Shaping a nanobody against an HU family DNA-binding protein

How does a binder grip a surface where charged and polar side chains are interspersed with small nonpolar patches? Burying a polar group costs it its contact with water, so it needs a partner in return, while nonpolar patches reward a close fit. This site, on an HU family DNA-binding protein from the Bacteroidota/Chlorobiota group, poses both demands across a helix end, strands and loops.

Target sequence: MNKKSLLNKIVFKSKFDKKKTEDIFNFIFNEISGELKQHGAVDIEGLGKFEIRHRGIKRAIDKKRNREYLIPPKDKIYFVPDESLIEKINQKN

Starting nanobody (VHH): QVQLVETGGGLVQPGGSLRLSCTASGFTLSVFDNTWYRQAPGKQRELVAVIEAKGGSTNYTDSVRGRFTISRDNTKNMVYLQMNSLKPEDTAVYYCNVYISDSWGQGTQVTVSS

Predicted complex (target, then binder):
Amino acid sequence: MNKKSLLNKIVFKSKFDKKKTEDIFNFIFNEISGELKQHGAVDIEGLGKFEIRHRGIKRAIDKKRNREYLIPPKDKIYFVPDESLIEKINQKN
Amino acid sequence: QVQLVETGGGLVQPGGSLRLSCTASGFTLSVFDNTWYRQAPGKQRELVAVIEAKGGSTNYTDSVRGRFTISRDNTKNMVYLQMNSLKPEDTAVYYCNVYISDSWGQGTQVTVSS
């Protein structure tokens, strides 16, 4: 399922205007992106936390040459699901 | 829009000094690990220096250790590279980058020549 299909499903179920629903959808994810850029994390109760994690520079050994070398740093976006979301997915209904 | 802009390059004699600046817009530099890379003509980009997001720890490639200093000014949202005791082999285009993006600016040319 992609953004277009998800939006269409939300519009169908909610009976809201399609244009307005799309605008709100985009606004929400733009705000999440902005929080990541400015503060490195955003925690959405009931869903989970988006956060920047840092794998700093590392020194490794080239065993064939018996030399150290540098592995560049790696910053990544992680999503950590809220425990309440995991419980909802695991429930039998 | 996320942008990184490098400035401060120029022509300098061997043994001279330059200070490069990297200005960020659209994001906060201290949220990310900040890096300087350089690319000499016909060569691949190489890592020069790193300043980590947390704690501000620094690290350098061996060829510049003791001569170059990376620093960050969070109030100005800027990263610097102080280059001392410059050598002809330091001649390159210098780029700042944050690793989460694979986008590169135009860089700033540093030329070390007599």

All structures and effects on binding here come from computation, not experiment. Residues are numbered sequentially along each chain, not by an antibody scheme. Each step mutates the baseline, the best nanobody so far. At the outset, its CDR1 loop lies by target Lys37, Gln38 and His54, CDR2 by His54 and Ile57, and CDR3 by Pro73, Lys74 and Ile77.

Problem 1. Lys54 in CDR2 rests against target His54. What is the effect of leucine in place of Lys54?

Solution. The mutation is predicted to be neutral and is not kept. Leucine touches the same histidine, and binder Glu52 gains contact with target Ile57. The lysine's charge seems dispensable.

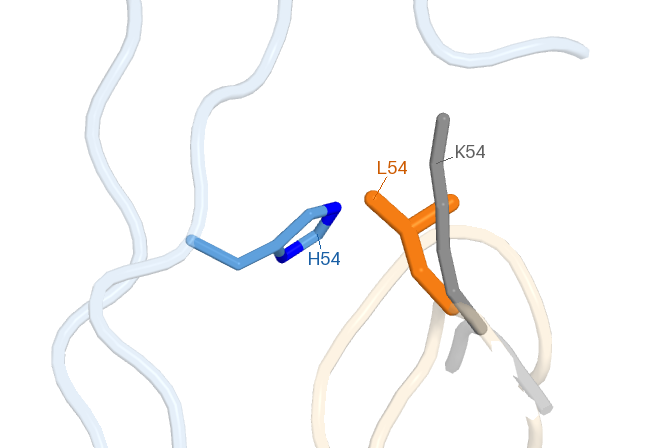
Leucine in place of Lys54 beside target His54, with the old side chain gray, the new one orange and the target blue. In every panel, a dashed line is a polar contact in that particular model; the text counts only contacts that most of the models share.

Problem 2. Asp33 in CDR1 touches target His54, Pro73 and Asp75, while Tyr99 in CDR3 touches target Pro73 and Lys74. What follows from glycine in place of Asp33 with tryptophan in place of Tyr99?

Solution. Computed binding goes down, and the baseline stands. The model cannot place the nanobody reliably, so contacts offer no explanation, and neither mutation can be blamed alone.

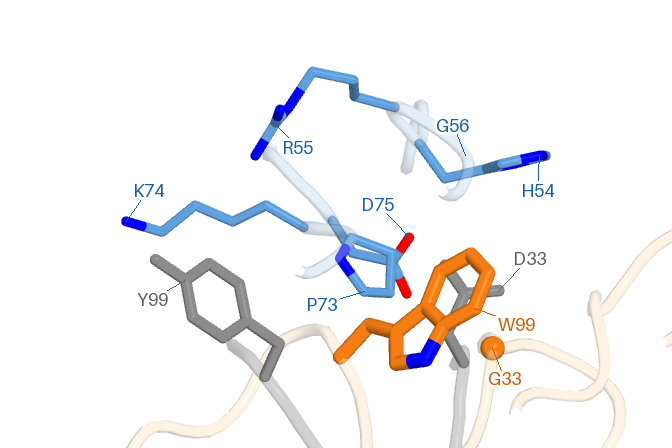
Glycine in place of Asp33 and tryptophan in place of Tyr99, near target His54, Pro73, Lys74 and Asp75.

Problem 3. Phe32 in CDR1 lies against target Ile52, and binder Tyr99 against target Pro73 and Lys74. What about tyrosine in place of Phe32 with tryptophan in place of Tyr99?

Solution. The pair is predicted to be strongly deleterious and is dropped. No dependable bound arrangement emerges. A hydroxyl beside isoleucine could be costly, as could a larger ring at 99, but this step cannot separate them.

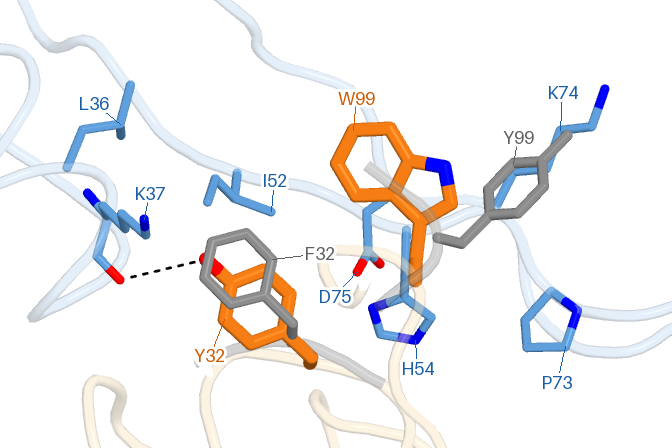
Tyrosine in place of Phe32 and tryptophan in place of Tyr99, near target Lys37, Ile52, Pro73 and Lys74.

Problem 4. Binder Tyr99 still leans on target Pro73 and Lys74. What does glutamine in place of Tyr99 do?

Solution. The modelled interface improves, and Gln99 enters the baseline. It keeps the Pro73 contact and forms a backbone-to-backbone hydrogen bond with target Asp75, although binder Val31 loses touch with target Gly40. Since the new bond uses main-chain atoms, the benefit may be indirect: a slimmer, uncharged side chain could let the two backbones meet.

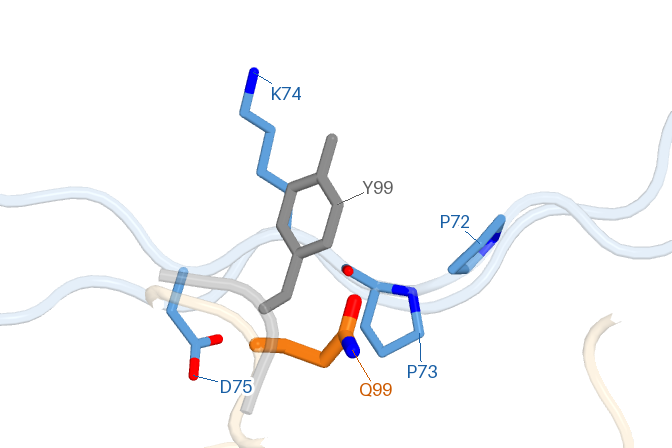
Glutamine in place of Tyr99, with target Pro72, Pro73, Lys74 and Asp75.

Problem 5. Binder Asp33 now touches target Pro73 and Asp75. Its backbone hydrogen-bonds to Asp75, with the two negative side chains close together. How does histidine in place of Asp33 fare?

Solution. Computed binding is about the same, and the baseline holds. Histidine removes the like-charge pairing, reaches target His54 and Arg55, and hydrogen-bonds to the Arg55 backbone. However, binder Gln99 loses its contacts with target Pro73 and Asp75, and binder Gly26 its bond to target Gln38. Gains and losses may cancel.

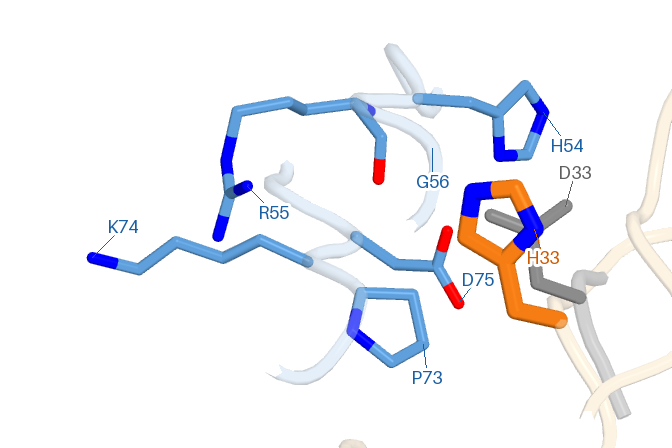
Histidine in place of Asp33, with target His54, Arg55, Pro73 and Asp75.

Problem 6. Thr28 in CDR1 hydrogen-bonds to the backbones of target Lys37 and Gln38 and to the Gln38 side chain. Binder Asp33 adjoins target Pro73 and Asp75. What comes of asparagine in place of Thr28 with histidine in place of Asp33?

Solution. The combination is predicted to be neutral and is not adopted. Asn28 keeps the bonds to the target backbone but not the one to the Gln38 side chain. His33 again reaches target His54 and Arg55, and binder Gln99 again loses its bond to target Asp75, suggesting a similar trade.

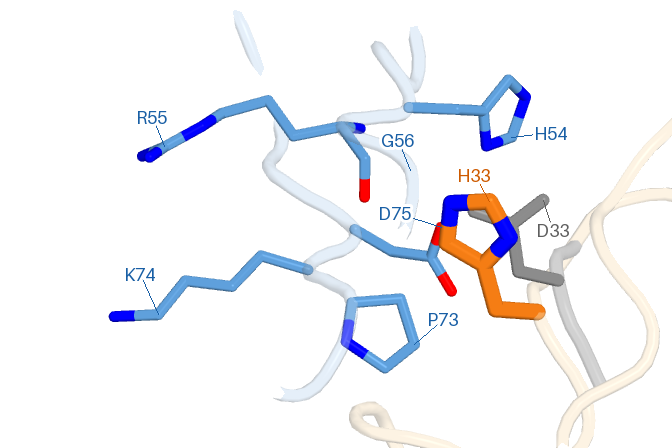
Histidine in place of Asp33, one of this step's mutations, near target His54, Arg55, Pro73 and Asp75.

Problem 7. With binder Thr28 bonded to target Lys37 and Gln38, what does asparagine in place of Thr28 do alone?

Solution. By the model, the nanobody is about as likely to bind, so Thr28 stays. The bonds to the target backbone survive, while binder positions 26 and 28 both lose their bonds to the Gln38 side chain. Those lost bonds appear to matter little.

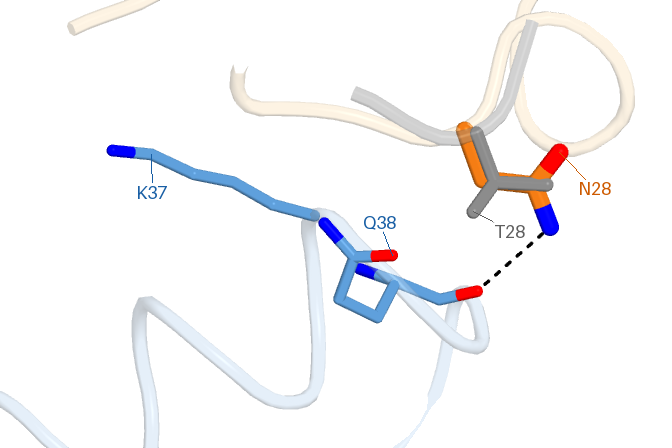
Asparagine in place of Thr28, with target Lys37 and Gln38.

Problem 8. Phe27 in CDR1 sits against target Lys37. What happens with glutamate in place of Phe27?

Solution. Computed binding goes down sharply, and Phe27 is retained. The model finds no trustworthy placement for the variant. Although glutamate could pair with lysine's charged tip, lysine also has a long hydrocarbon stem, which a ring probably covers better. The ring may also support the shape of CDR1.

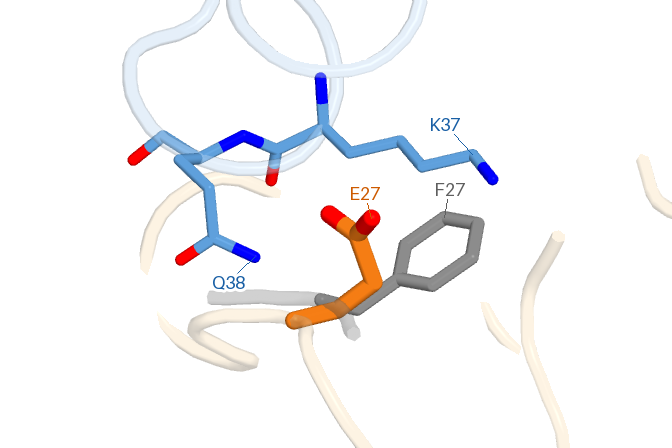
Glutamate in place of Phe27, laid onto the baseline's pose beside target Lys37 and Gln38.

Problem 9. Neither Ser30 in CDR1 nor Asp102 in CDR3 consistently touches the target in this baseline. What results from asparagine in place of Ser30 with glycine in place of Asp102?

Solution. The modelled interface deteriorates, and both are discarded. The new residues make no lasting contact either, yet binder Gln99 loses its hold on target Pro73 and Asp75, and binder Gly26 its bond to target Gln38. A change in loop shape is plausible, though either mutation could be responsible.

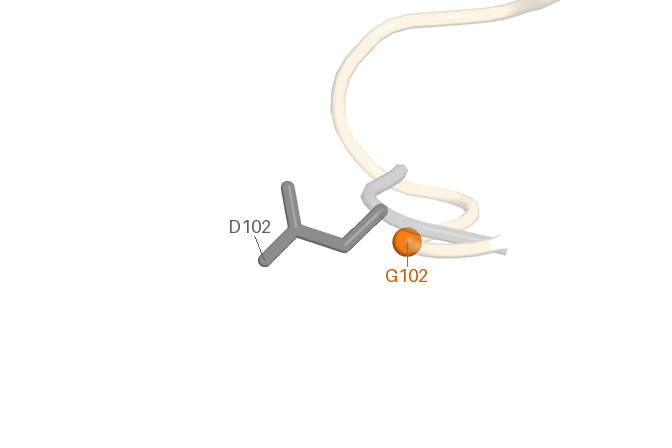
Glycine in place of Asp102, with no target residue near enough to be drawn.

Problem 10. Binder Gln99 touches target Pro73 and pairs with the Asp75 backbone. What is the effect of aspartate in place of Gln99?

Solution. The nanobody is less likely to bind, by the model, so Gln99 remains. Asp99 touches target Lys74 and Asp75 and bonds to the latter's backbone, but the Pro73 contact and the main-chain pairing are gone. It also brings a negative charge beside Asp75, and repulsion probably contributes.

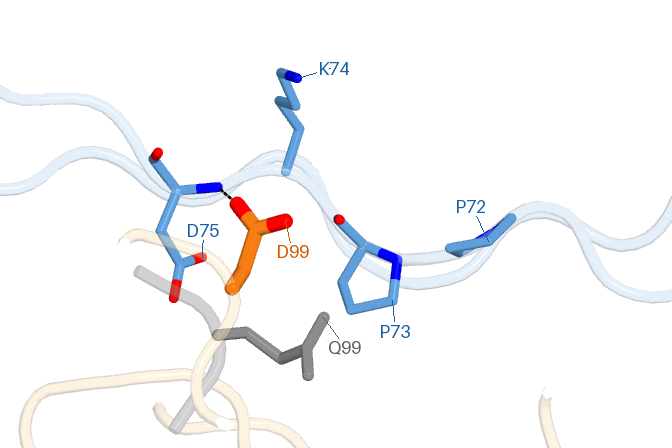
Aspartate in place of Gln99, with target Pro73, Lys74 and Asp75.

Problem 11. Binder Asp33 contacts target Pro73 and Asp75, and Ala53 in CDR2 contacts target His54. What follows from histidine in place of Asp33 with proline in place of Ala53?

Solution. Computed binding goes up, and both mutations join the baseline. His33 and Pro53 each touch target His54. The His33 side chain now hydrogen-bonds to target Asp75, replacing a like-charge pairing, and binder Gln99 keeps its contacts. Binder Phe32 also reaches Asp75, while binder Asp62 comes near the like charge of target Glu68.

Histidine alone is predicted to be neutral, so the gain depends on proline, either by itself or in partnership. Its rigid ring may steady CDR2 and help seat His33.

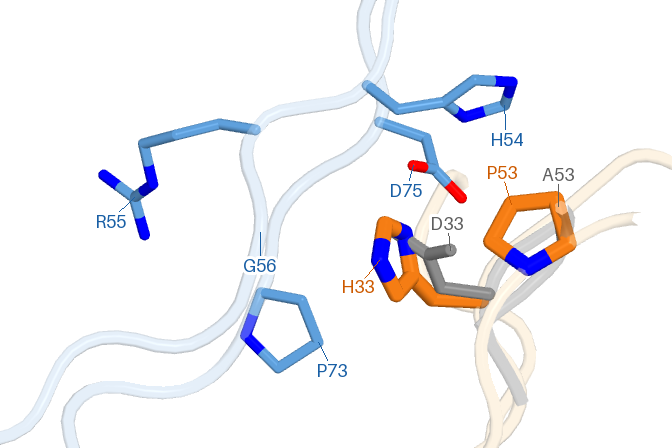
Histidine in place of Asp33 and proline in place of Ala53, near target His54, Pro73 and Asp75.

Problem 12. Gly26 in CDR1 hydrogen-bonds through its backbone to target Gln38. What does serine in place of Gly26 change?

Solution. The modelled interface is about as good as before, and Gly26 stays. Serine makes the same backbone bond, which apparently gains nothing from a small side chain.

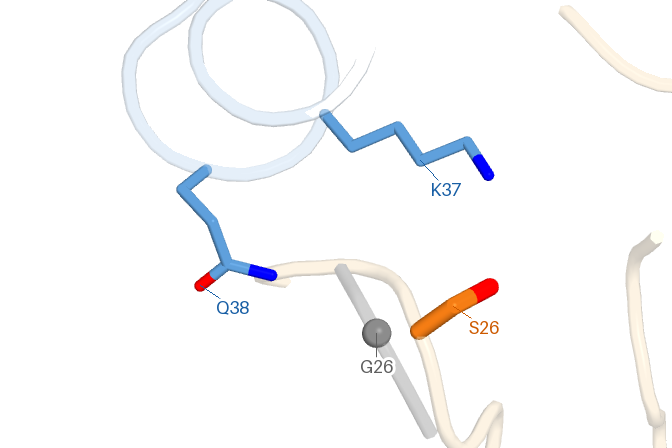
Serine in place of Gly26, with target Lys37 and Gln38.

Problem 13. Binder Pro53 nestles against target His54. How does leucine in place of Pro53 fare?

Solution. It is predicted to be strongly deleterious and is not kept. Leucine still touches His54, but binder Val31 loses its backbone bond to that residue. Farther away, binder Phe27 parts from target Lys37, and a baseline salt bridge between binder Asp62 and target Arg59 breaks. A larger, more flexible residue may shift how the whole nanobody sits.

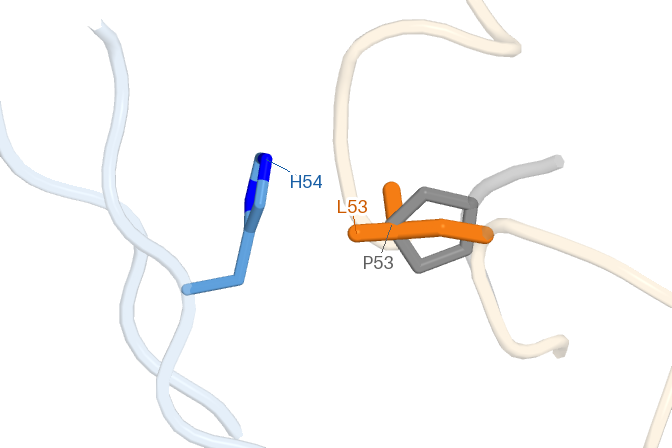
Leucine in place of Pro53, with target His54.

Problem 14. The ring of binder Phe27 covers part of target Lys37. What about glutamine in place of Phe27?

Solution. By the model, this variant is far less likely to bind, and the baseline stands. Gln27 only grazes target Lys37 and Gln38. Binder Phe32 also loses Lys37, and binder Val31 its bond to target His54. With glutamine and glutamate both costly, loss of the ring is a likelier cause than charge.

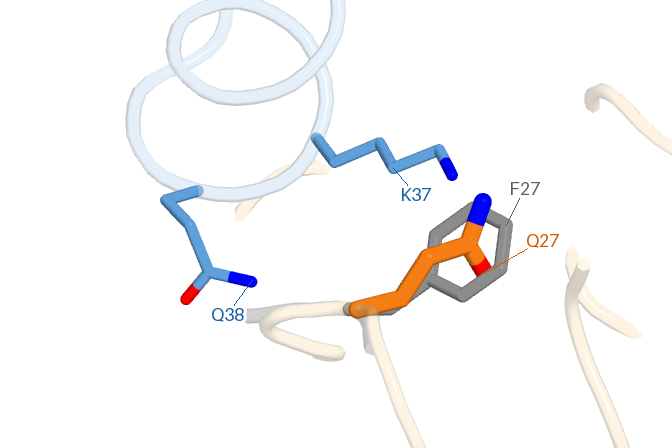
Glutamine in place of Phe27, with target Lys37 and Gln38.

Problem 15. In the current baseline, binder Asp102 forms a salt bridge with target Lys74. What happens with glutamate in place of Asp102?

Solution. Computed binding holds roughly level, and Asp102 remains. The longer glutamate makes only glancing contact with Lys74, so the salt bridge seems to add little, as is common where water competes for the charges.

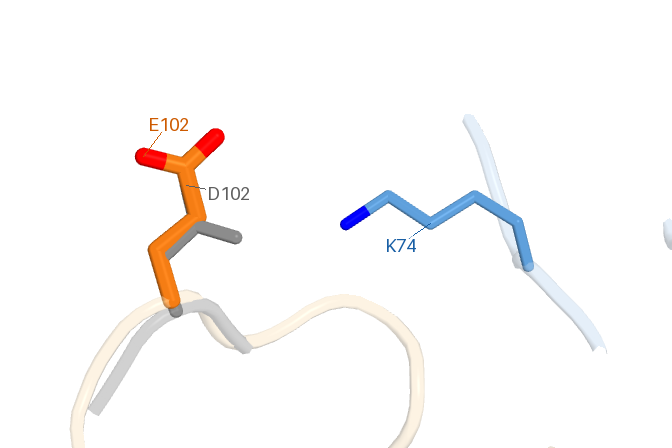
Glutamate in place of Asp102, with target Lys74.

Problem 16. Ile100 in CDR3 now lies against target Asp75 and Lys76. What does histidine in place of Ile100 do?

Solution. The mutation is predicted to be deleterious and is dropped. His100 keeps Asp75 but loses Lys76, and neighbouring binder Gln99 loses a hydrogen bond that it makes to the target Pro73 backbone in the baseline. A branched, nonpolar side chain probably fits this strand better than a flat, polar ring.

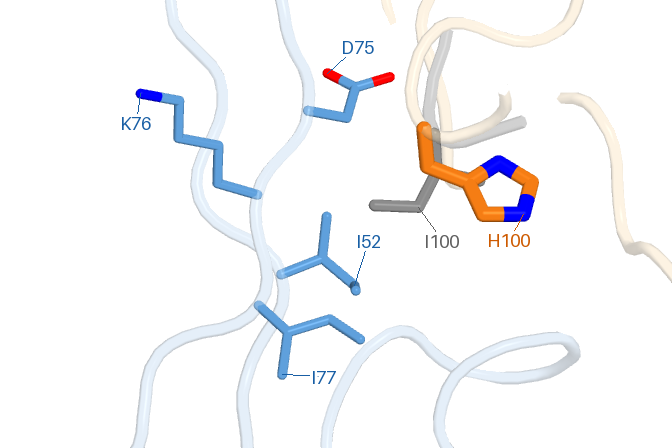
Histidine in place of Ile100, with target Ile52, Asp75, Lys76 and Ile77.

Problem 17. Binder Phe27 and Phe32 both touch target Lys37, and Phe32 also meets target Ile52 and Asp75. What results from threonine in place of Phe27 with alanine in place of Phe32?

Solution. The modelled interface deteriorates severely, and both rings stay. Thr27 has no consistent partner, Ala32 keeps only Asp75, and binder Gly26 and Thr28 lose hydrogen bonds to the target's helix end. The rings may hold CDR1 against that helix, though their shares in the loss cannot be separated here.

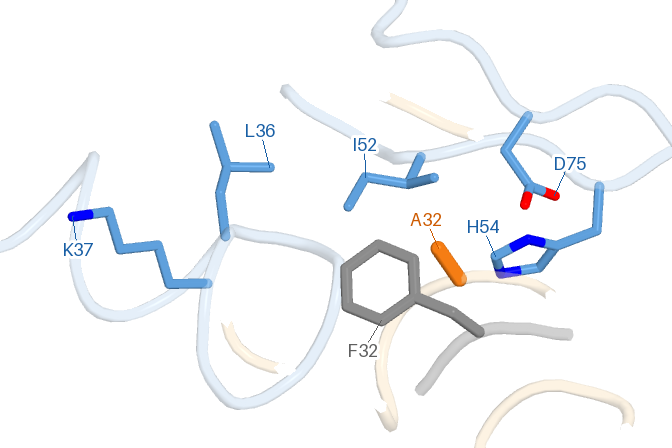
Alanine in place of Phe32, with target Leu36, Lys37, Ile52, His54 and Asp75.

Problem 18. Binder Pro53 has target His54 as its partner. What is the effect of arginine in place of Pro53?

Solution. Computed binding goes down steeply, and Pro53 is retained. Arginine touches and hydrogen-bonds to His54, and binder His33 and Glu52 gain bonds to the target backbone. Yet binder Gln99 loses its bonds to target Pro73 and Asp75. As with leucine, added bulk or lost rigidity may disturb the wider fit, at a cost that new bonds do not repay.

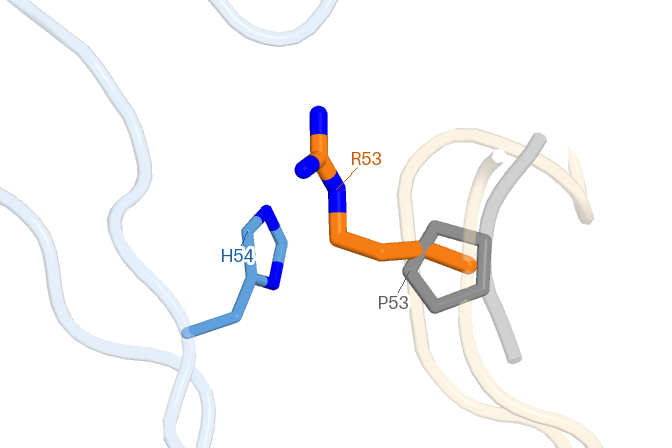
Arginine in place of Pro53, with target His54.

The best design comes from step 11, with histidine in place of Asp33, proline in place of Ala53 and glutamine in place of Tyr99. By the model it is far more likely to bind than the start, although confidence in its predicted interface is only moderate.

Final sequence: QVQLVETGGGLVQPGGSLRLSCTASGFTLSVFHNTWYRQAPGKQRELVAVIEPKGGSTNYTDSVRGRFTISRDNTKNMVYLQMNSLKPEDTAVYYCNVQISDSWGQGTQVTVSS

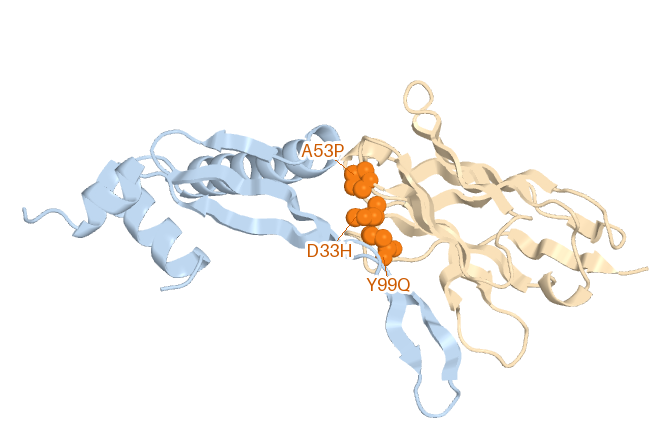
The whole final complex, with the target pale blue, the nanobody pale orange and the side chains that differ from the start as orange spheres.

What does this target want from a binder? At its helix end, the predictions favor an aromatic ring at binder position 27 against target Lys37, accompanied by Phe32 over target Ile52 and a residue at 28 that bonds to the target backbone. At target His54, they favor compact, rigid Pro53 together with His33, which also bonds to target Asp75. Along target Pro73 to Lys76, they favor uncharged glutamine at binder position 99 and nonpolar isoleucine at 100.

The modelled interface tolerates binder Ser26, Asn28, Leu54 or Glu102 without benefit. The predictions argue against polar replacements for Phe27, long side chains at 53, a negative charge at 99 and histidine at 100. Above all, they favor mutations that fit locally while leaving the other loops' backbone hydrogen bonds to the target intact.